# Editing a nanobody against an SprT-like domain

The target is an SprT-like domain-containing protein, and the sequence used here may cover just one domain of it. The binder is a nanobody of 124 residues.

Target sequence: MVLLTKQNLRKLYACFVRLPPFCNYRMPAPHKVTFKVVNDLDTYGWFVNDPPRIEISRLCEDFEKINETLLHEMIHCMLWYNKHKDFDAHGDKFNKYAEIVCNLYGYDKEEF

Starting nanobody: QVQLVESVGGLVQPGDSLRLSCAASGPRFSINIKAWFRQVPGKEREFVSHIFYDGSTKYADSVEGRFTISRDSAKRTVYLQMNTLAPEDTAAYYCAASYSSNINATRPEDYASWGQGTLVTVSS

Residues are numbered sequentially along each chain, not by an antibody scheme. The site on the target includes a loop from L41 to Y44, a strand from G45 to V48, a helix bearing T69, H72, E73 and H76, and a loop holding D88 and H90.

Nothing here is measured: all structures and binding effects are computed predictions. Each trial edits the parent sequence, meaning the best design so far, and is judged against it.

## CDR1 and the target's helix and strand

Trial 1 makes F29->H in CDR1, where the binder's F29 rests against target Y44, E68, T69, H72 and F112. Is this edit expected to enhance or reduce affinity?

Result: It is expected to do neither, and the parent sequence stays. H29 still meets target Y44, T69 and H72, though not E68 or F112. A smaller aromatic ring apparently does much the same job.

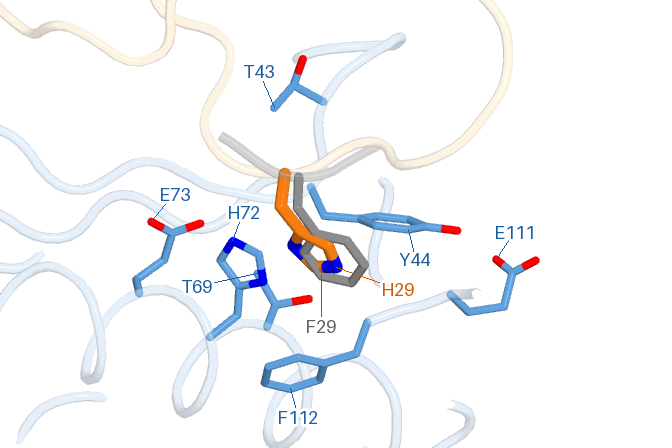
F29->H near target Y44, T69 and H72, with the old side chain gray, the new one orange and target residues blue. These views use one predicted model apiece and draw its polar contacts as dashes; the text counts only contacts that most of the models share.

Trial 2 pairs F29->Y with N32->F. Binder F29 has the packing just described, while N32, also in CDR1, only grazes target W46. What effect does the pair have on affinity?

Result: Predicted affinity increases greatly, and both edits enter the parent sequence. Y29 lies against target Y44, T69, H72 and F112, while F32 covers target W46 and V48. Burying that hydrophobic patch plausibly helps, but the trial cannot divide the credit between the edits.

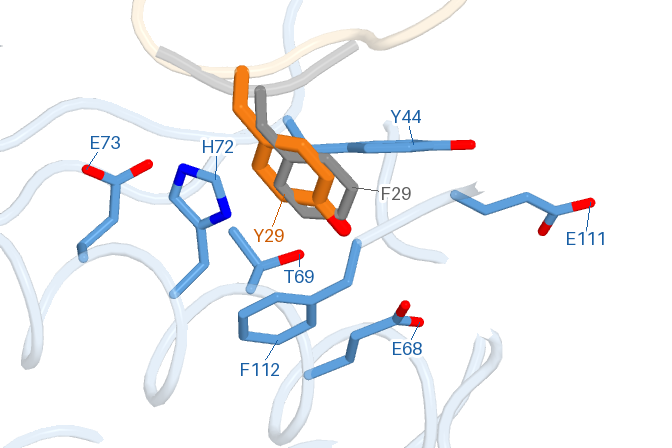
F29->Y among target Y44, E68, T69, H72 and F112.

Trial 3 makes S30->W. Binder S30 forms a backbone hydrogen bond with target G45 and also hydrogen-bonds to target E73 and H76. If the parent sequence acquires this edit, which way does binding move?

Result: Most likely far downward, according to the prediction, so the edit is dropped. The variant cannot be placed reliably on the target. Tryptophan may be too bulky where the two backbones run so close.

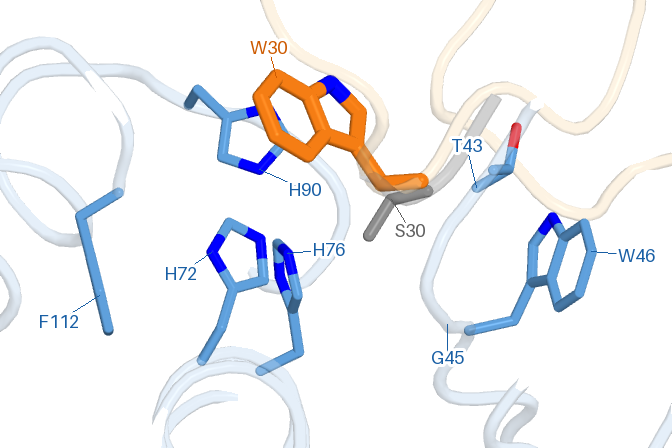
S30->W with target G45, W46, H72 and H76.

Trial 4 combines R28->E with Y99->N. Binder R28 forms a salt bridge with target D42, packs against D42 and Y44, and bonds to their backbones. In CDR3, Y99 leans on target H90. Is binding lower or higher after these edits?

Result: Predicted binding is much lower, and neither edit is kept. No dependable binding arrangement emerges. Glutamate could be repelled by target D42, and asparagine lacks a ring to lay against H90, so either edit may be responsible.

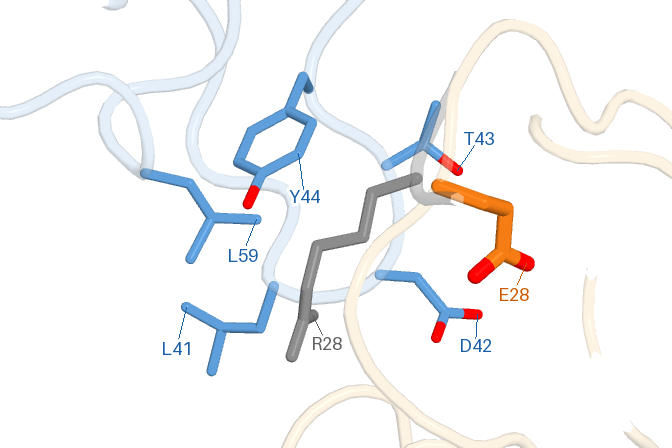
R28->E beside target L41, D42, Y44 and L59.

Trial 5 makes Y29->Q and F32->T. Binder Y29 sits among target Y44, T69, H72 and F112, and binder F32 against target W46 and V48. Would this variant be preferred over the parent sequence for engaging the target?

Result: No, the parent sequence is predicted to bind far better and is retained. Q29 gains a hydrogen bond to target T69 but loses F112, while T32 keeps target W46 and loses V48. The new polar contact seems a poor exchange for two aromatic rings, although their separate costs are unknown.

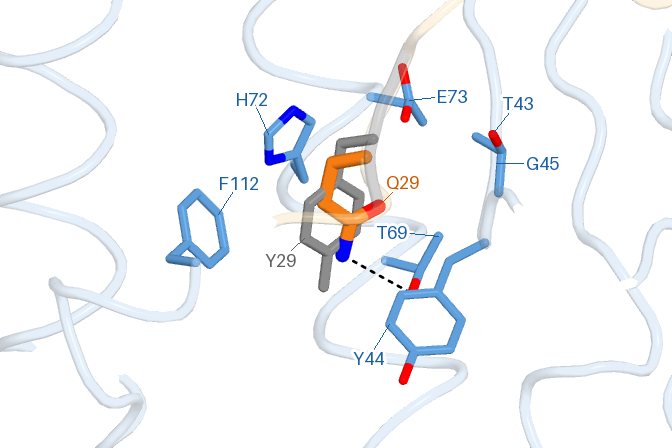
Y29->Q with target Y44, T69, H72 and F112.

## CDR2 and the face of the target's strands

Trial 6 makes Y53->K in CDR2. Binder Y53 lies against target W46 and E55 and hydrogen-bonds to E55. Is the variant predicted to be the better binder here?

Result: No, it is predicted to be much worse and is set aside. K53 still touches target W46 but leaves E55, forming a salt bridge with target D40 and a hydrogen bond with T43. Binder R28 loses its salt bridge to target D42, and binder I31 its backbone bond to target W46. Lysine's new partners may draw CDR1 out of position.

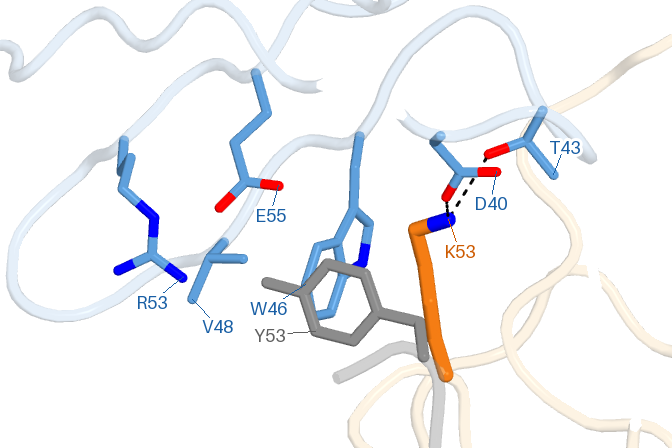
Y53->K with target D40, T43, W46 and E55.

## CDR1, CDR3 and the target's acidic loops

Trial 7 joins R28->T with S100->R. Binder R28 engages target D42 and Y44, while S100 in CDR3 only brushes target D88. Is the pair expected to be affinity-enhancing or affinity-reducing?

Result: It is expected to be strongly reducing, so the parent sequence stands. T28 preserves the backbone bonds but gives up the packing and the salt bridge to target D42. R100 forms a salt bridge with target D88. That gain may be too small to offset the loss of R28, or R100 may carry a cost of its own.

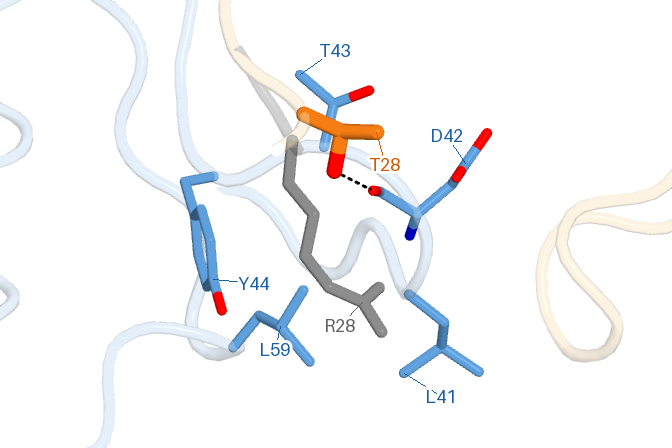
R28->T beside target D42, T43 and Y44.

Trial 8 makes Y29->E, replacing the binder ring that contacts target Y44, T69, H72 and F112. How does this affect affinity for the target?

Result: Computed affinity decreases sharply, and the edit is discarded. E29 abandons those partners, touching target H90 and bonding through its backbone to target T43. The backbone-to-backbone bonds from binder R28 and S30 to target Y44 and G45 disappear. A carboxylate probably fits poorly in an aromatic pocket bordered by glutamates, and the loop shifts in response.

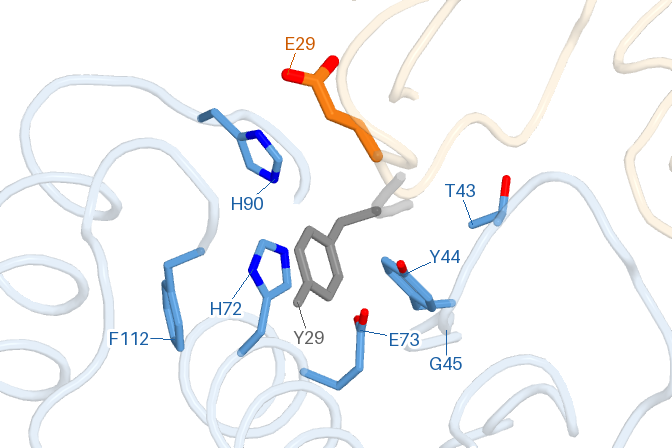
Y29->E with target T43, Y44, G45 and H90.

Trial 9 makes R28->K and Y99->R. Binder R28 pairs with target D42 and lies along Y44, and binder Y99 contacts target H90. If the parent sequence takes both edits, in which direction does binding go?

Result: Steeply downward in the prediction, and neither is adopted. The modelled complex is too uncertain for its contacts to explain why. Lysine retains the charge but lacks arginine's flat, hydrogen-bonding guanidinium group, which may matter, as may the loss of the Y99 ring.

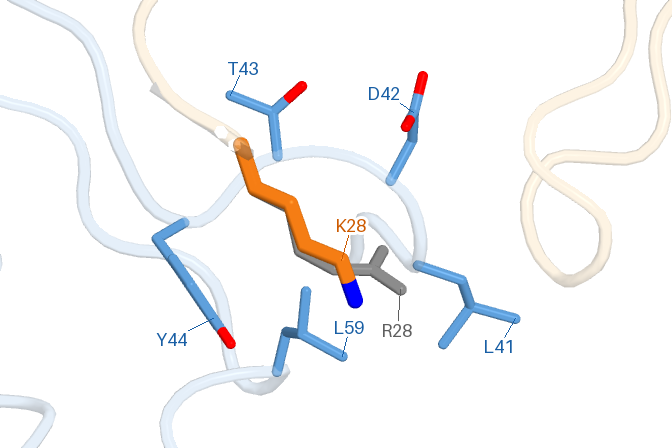
R28->K near target L41, D42 and Y44.

## CDR1 along the target's strand and its surroundings

Trial 10 makes S30->H. Binder S30 pairs with the backbone of target G45 and hydrogen-bonds to target E73 and H76. Is binding lower or higher afterward?

Result: Predicted binding is higher, and H30 joins the parent sequence. It keeps the bonds to target G45 and E73, adds one to the backbone of F47, and packs against target F47, E73, H76 and D88. Histidine appears to fill this polar space better than serine, while still hydrogen-bonding and avoiding tryptophan's bulk.

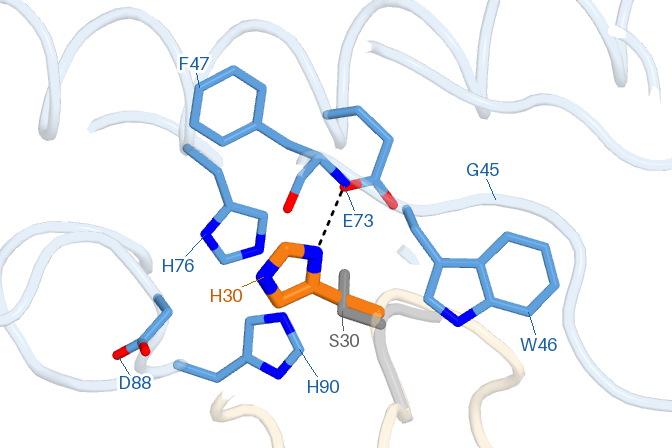
S30->H among target G45, F47, E73, H76 and D88.

Trial 11 makes Y29->I. The binder's tyrosine occupies the pocket formed by target Y44, T69, H72 and F112. Would the isoleucine variant be preferred over the parent sequence?

Result: No, the parent sequence is expected to bind far better, so Y29 stays. The variant finds no convincing position on the target. Since histidine is tolerated here, a flat ring seems to matter more than hydrophobicity alone, and branched isoleucine may have an unsuitable shape.

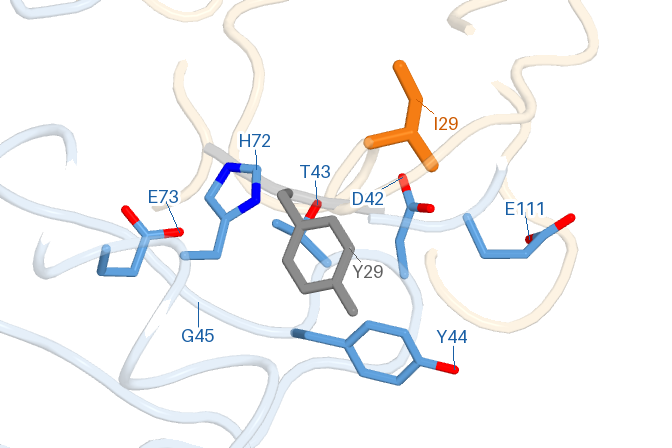
Y29->I laid onto the earlier design's pose, near target Y44, H72 and E73.

Trial 12 makes K34->S. Binder K34, in CDR1, forms a salt bridge with target D42. Is this variant predicted to be the better binder?

Result: No, it is predicted to be far worse, and K34 remains. There is no trustworthy structure to inspect, but serine is short and uncharged and cannot form the salt bridge. This suggests that K34 matters even though other binder residues also pair with target D42.

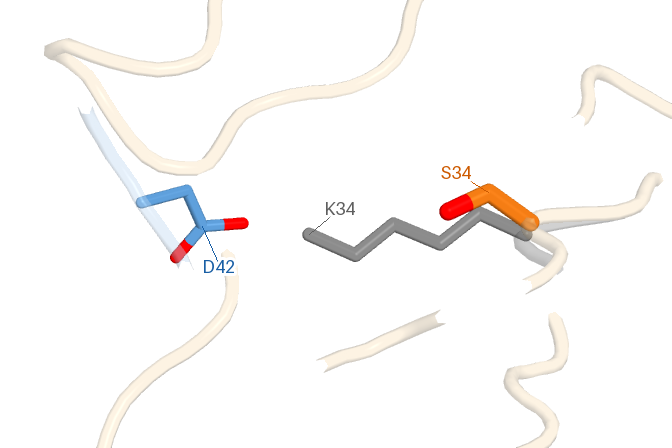
K34->S laid onto the earlier design's pose, with target D42.

Trial 13 combines H30->L with S100->M. Binder H30 bonds to target G45, F47 and E73 and touches H76 and D88, while binder S100 hardly reaches target D88. Should these edits be expected to enhance affinity or reduce it?

Result: They are expected to reduce it greatly and are left behind. How the variant would sit is unresolved. Leucine cannot reproduce histidine's side-chain hydrogen bonds, a plausible cause, though methionine may also contribute.

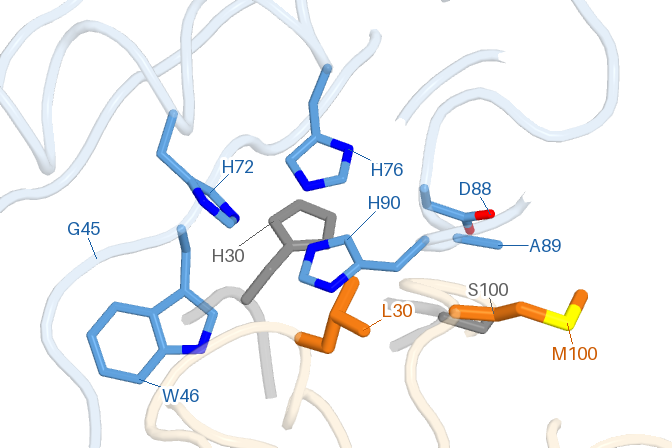
H30->L and S100->M with target G45, H76, D88 and H90.

Trial 14 makes R28->K and F32->L. Binder R28 holds target D42 and Y44, and binder F32 covers target W46 and V48. What happens to affinity?

Result: Modelled affinity falls a long way, and the parent sequence is unchanged. No reliable contacts are available to explain the fall. Both edits preserve general chemical character while removing a flat group, so shape may count at either position or both.

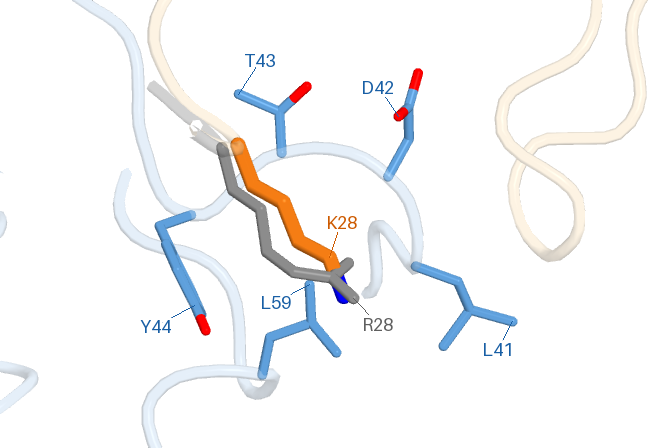
R28->K with target D42, Y44 and L59.

## The flanks and centre of the interface

Trial 15 pairs Y53->R with S101->N. Binder Y53 rests on target W46 and E55 and hydrogen-bonds to E55 and the target's own R53. Binder S101, in CDR3, lightly touches target N49 and D88. If the parent sequence gains these edits, which way does binding move?

Result: Most likely upward, by the prediction, and both edits are carried forward. Binder R53 stays against target W46 and forms a salt bridge with E55, despite the like charge of target R53 nearby. N101 only skims target V48 and D88. Elsewhere, binder P27 now meets target E111, and binder Y29 hydrogen-bonds to target E68. Arginine may help by reaching E55, which lysine does not, but its effect is not isolated.

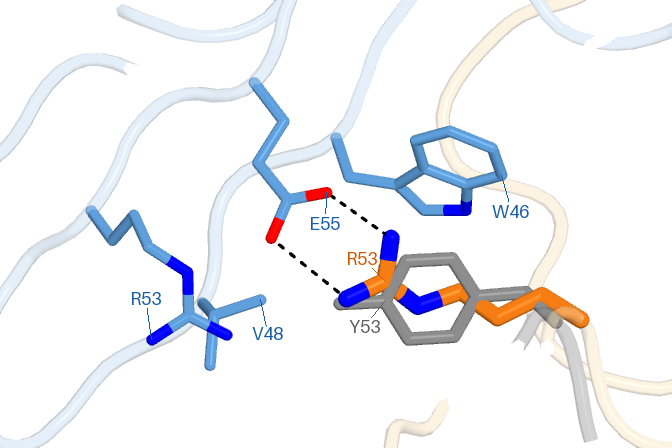
Binder Y53->R with target W46, V48, R53 and E55.

Trial 16 makes G26->E and Y99->K. Binder G26, in CDR1, makes marginal contact with target E111, and binder Y99 sits against target H90. Does binding end up lower or higher?

Result: It is computed to be much lower, and neither edit is retained. E26 brings negative charge close to target E111, while K99 still contacts target H90. Binder P27 shifts from target E111 to Y44 and L59, and binder R28 loses its salt bridge and hydrogen bond to target D42. Repulsion may displace CDR1, though losing the Y99 ring could also matter.

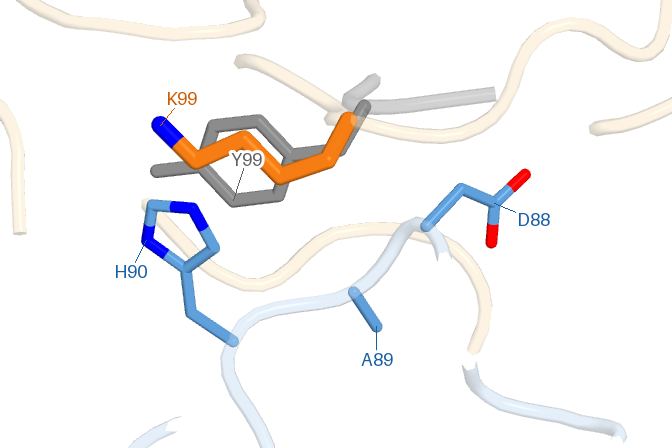
Y99->K beside target D88, A89 and H90.

Trial 17 makes Y29->F and H30->K. Binder Y29 fills its pocket and hydrogen-bonds to target E68, while binder H30 bonds to target G45, F47, E73 and D88 and touches H76. Would this variant be preferred for engaging the target?

Result: No, the parent sequence has far better predicted binding and is kept. The variant's placement is uncertain. Phenylalanine occupies the same pocket in the starting design, so replacing histidine's ring with flexible lysine is the likelier cause, but the lost tyrosine hydroxyl cannot be excluded.

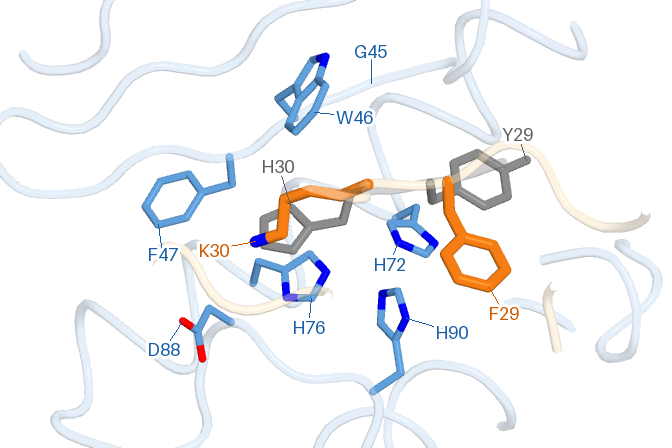
H30->K and Y29->F with target G45, F47, H72, H76 and D88.

## The whole interface

The best design carries F29->Y, S30->H, N32->F, Y53->R and S101->N. It is predicted to bind far better than the starting nanobody, and its interface is modelled with confidence.

Final nanobody: QVQLVESVGGLVQPGDSLRLSCAASGPRYHIFIKAWFRQVPGKEREFVSHIFRDGSTKYADSVEGRFTISRDSAKRTVYLQMNTLAPEDTAAYYCAASYSNNINATRPEDYASWGQGTLVTVSS

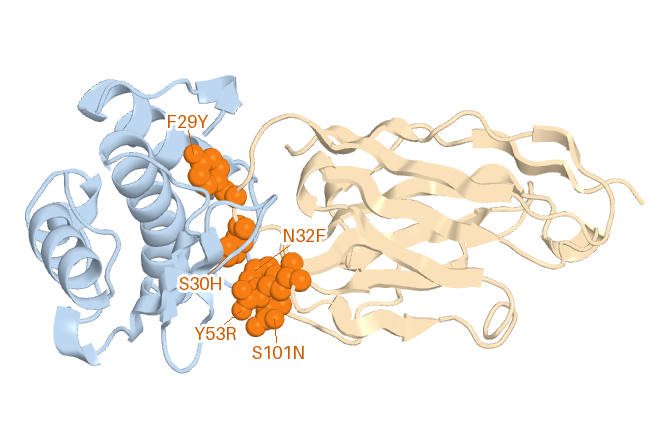
The final complex, with the target pale blue, the binder pale orange and side chains that differ from the start as orange spheres.

The predictions favor a binder whose CDR1 carries the interface, its backbone bonded to target Y44, G45 and W46. They favor an aromatic ring at binder position 29, for the pocket around target Y44 and H72, and histidine at 30, for the polar space beside target E73, H76 and D88. Phenylalanine at 32 suits target W46 and V48, although that evidence comes only from paired edits.

Around this core, the favored design meets the target's acids with positive charge. Binder R28, K34 and framework R76 gather at target D42, and binder R53 pairs with target E55. Binder Y99 stays against target H90, but like R28 it is never edited alone.

The predictions argue against glutamate or isoleucine at binder position 29, tryptophan at 30, serine at 34 and lysine at 53. Paired edits also caution against acidic residues at 26 and 28. A new salt bridge is not enough on this surface: the favored designs add contacts while preserving CDR1's backbone pairing, its ring packing and its hold on target D42.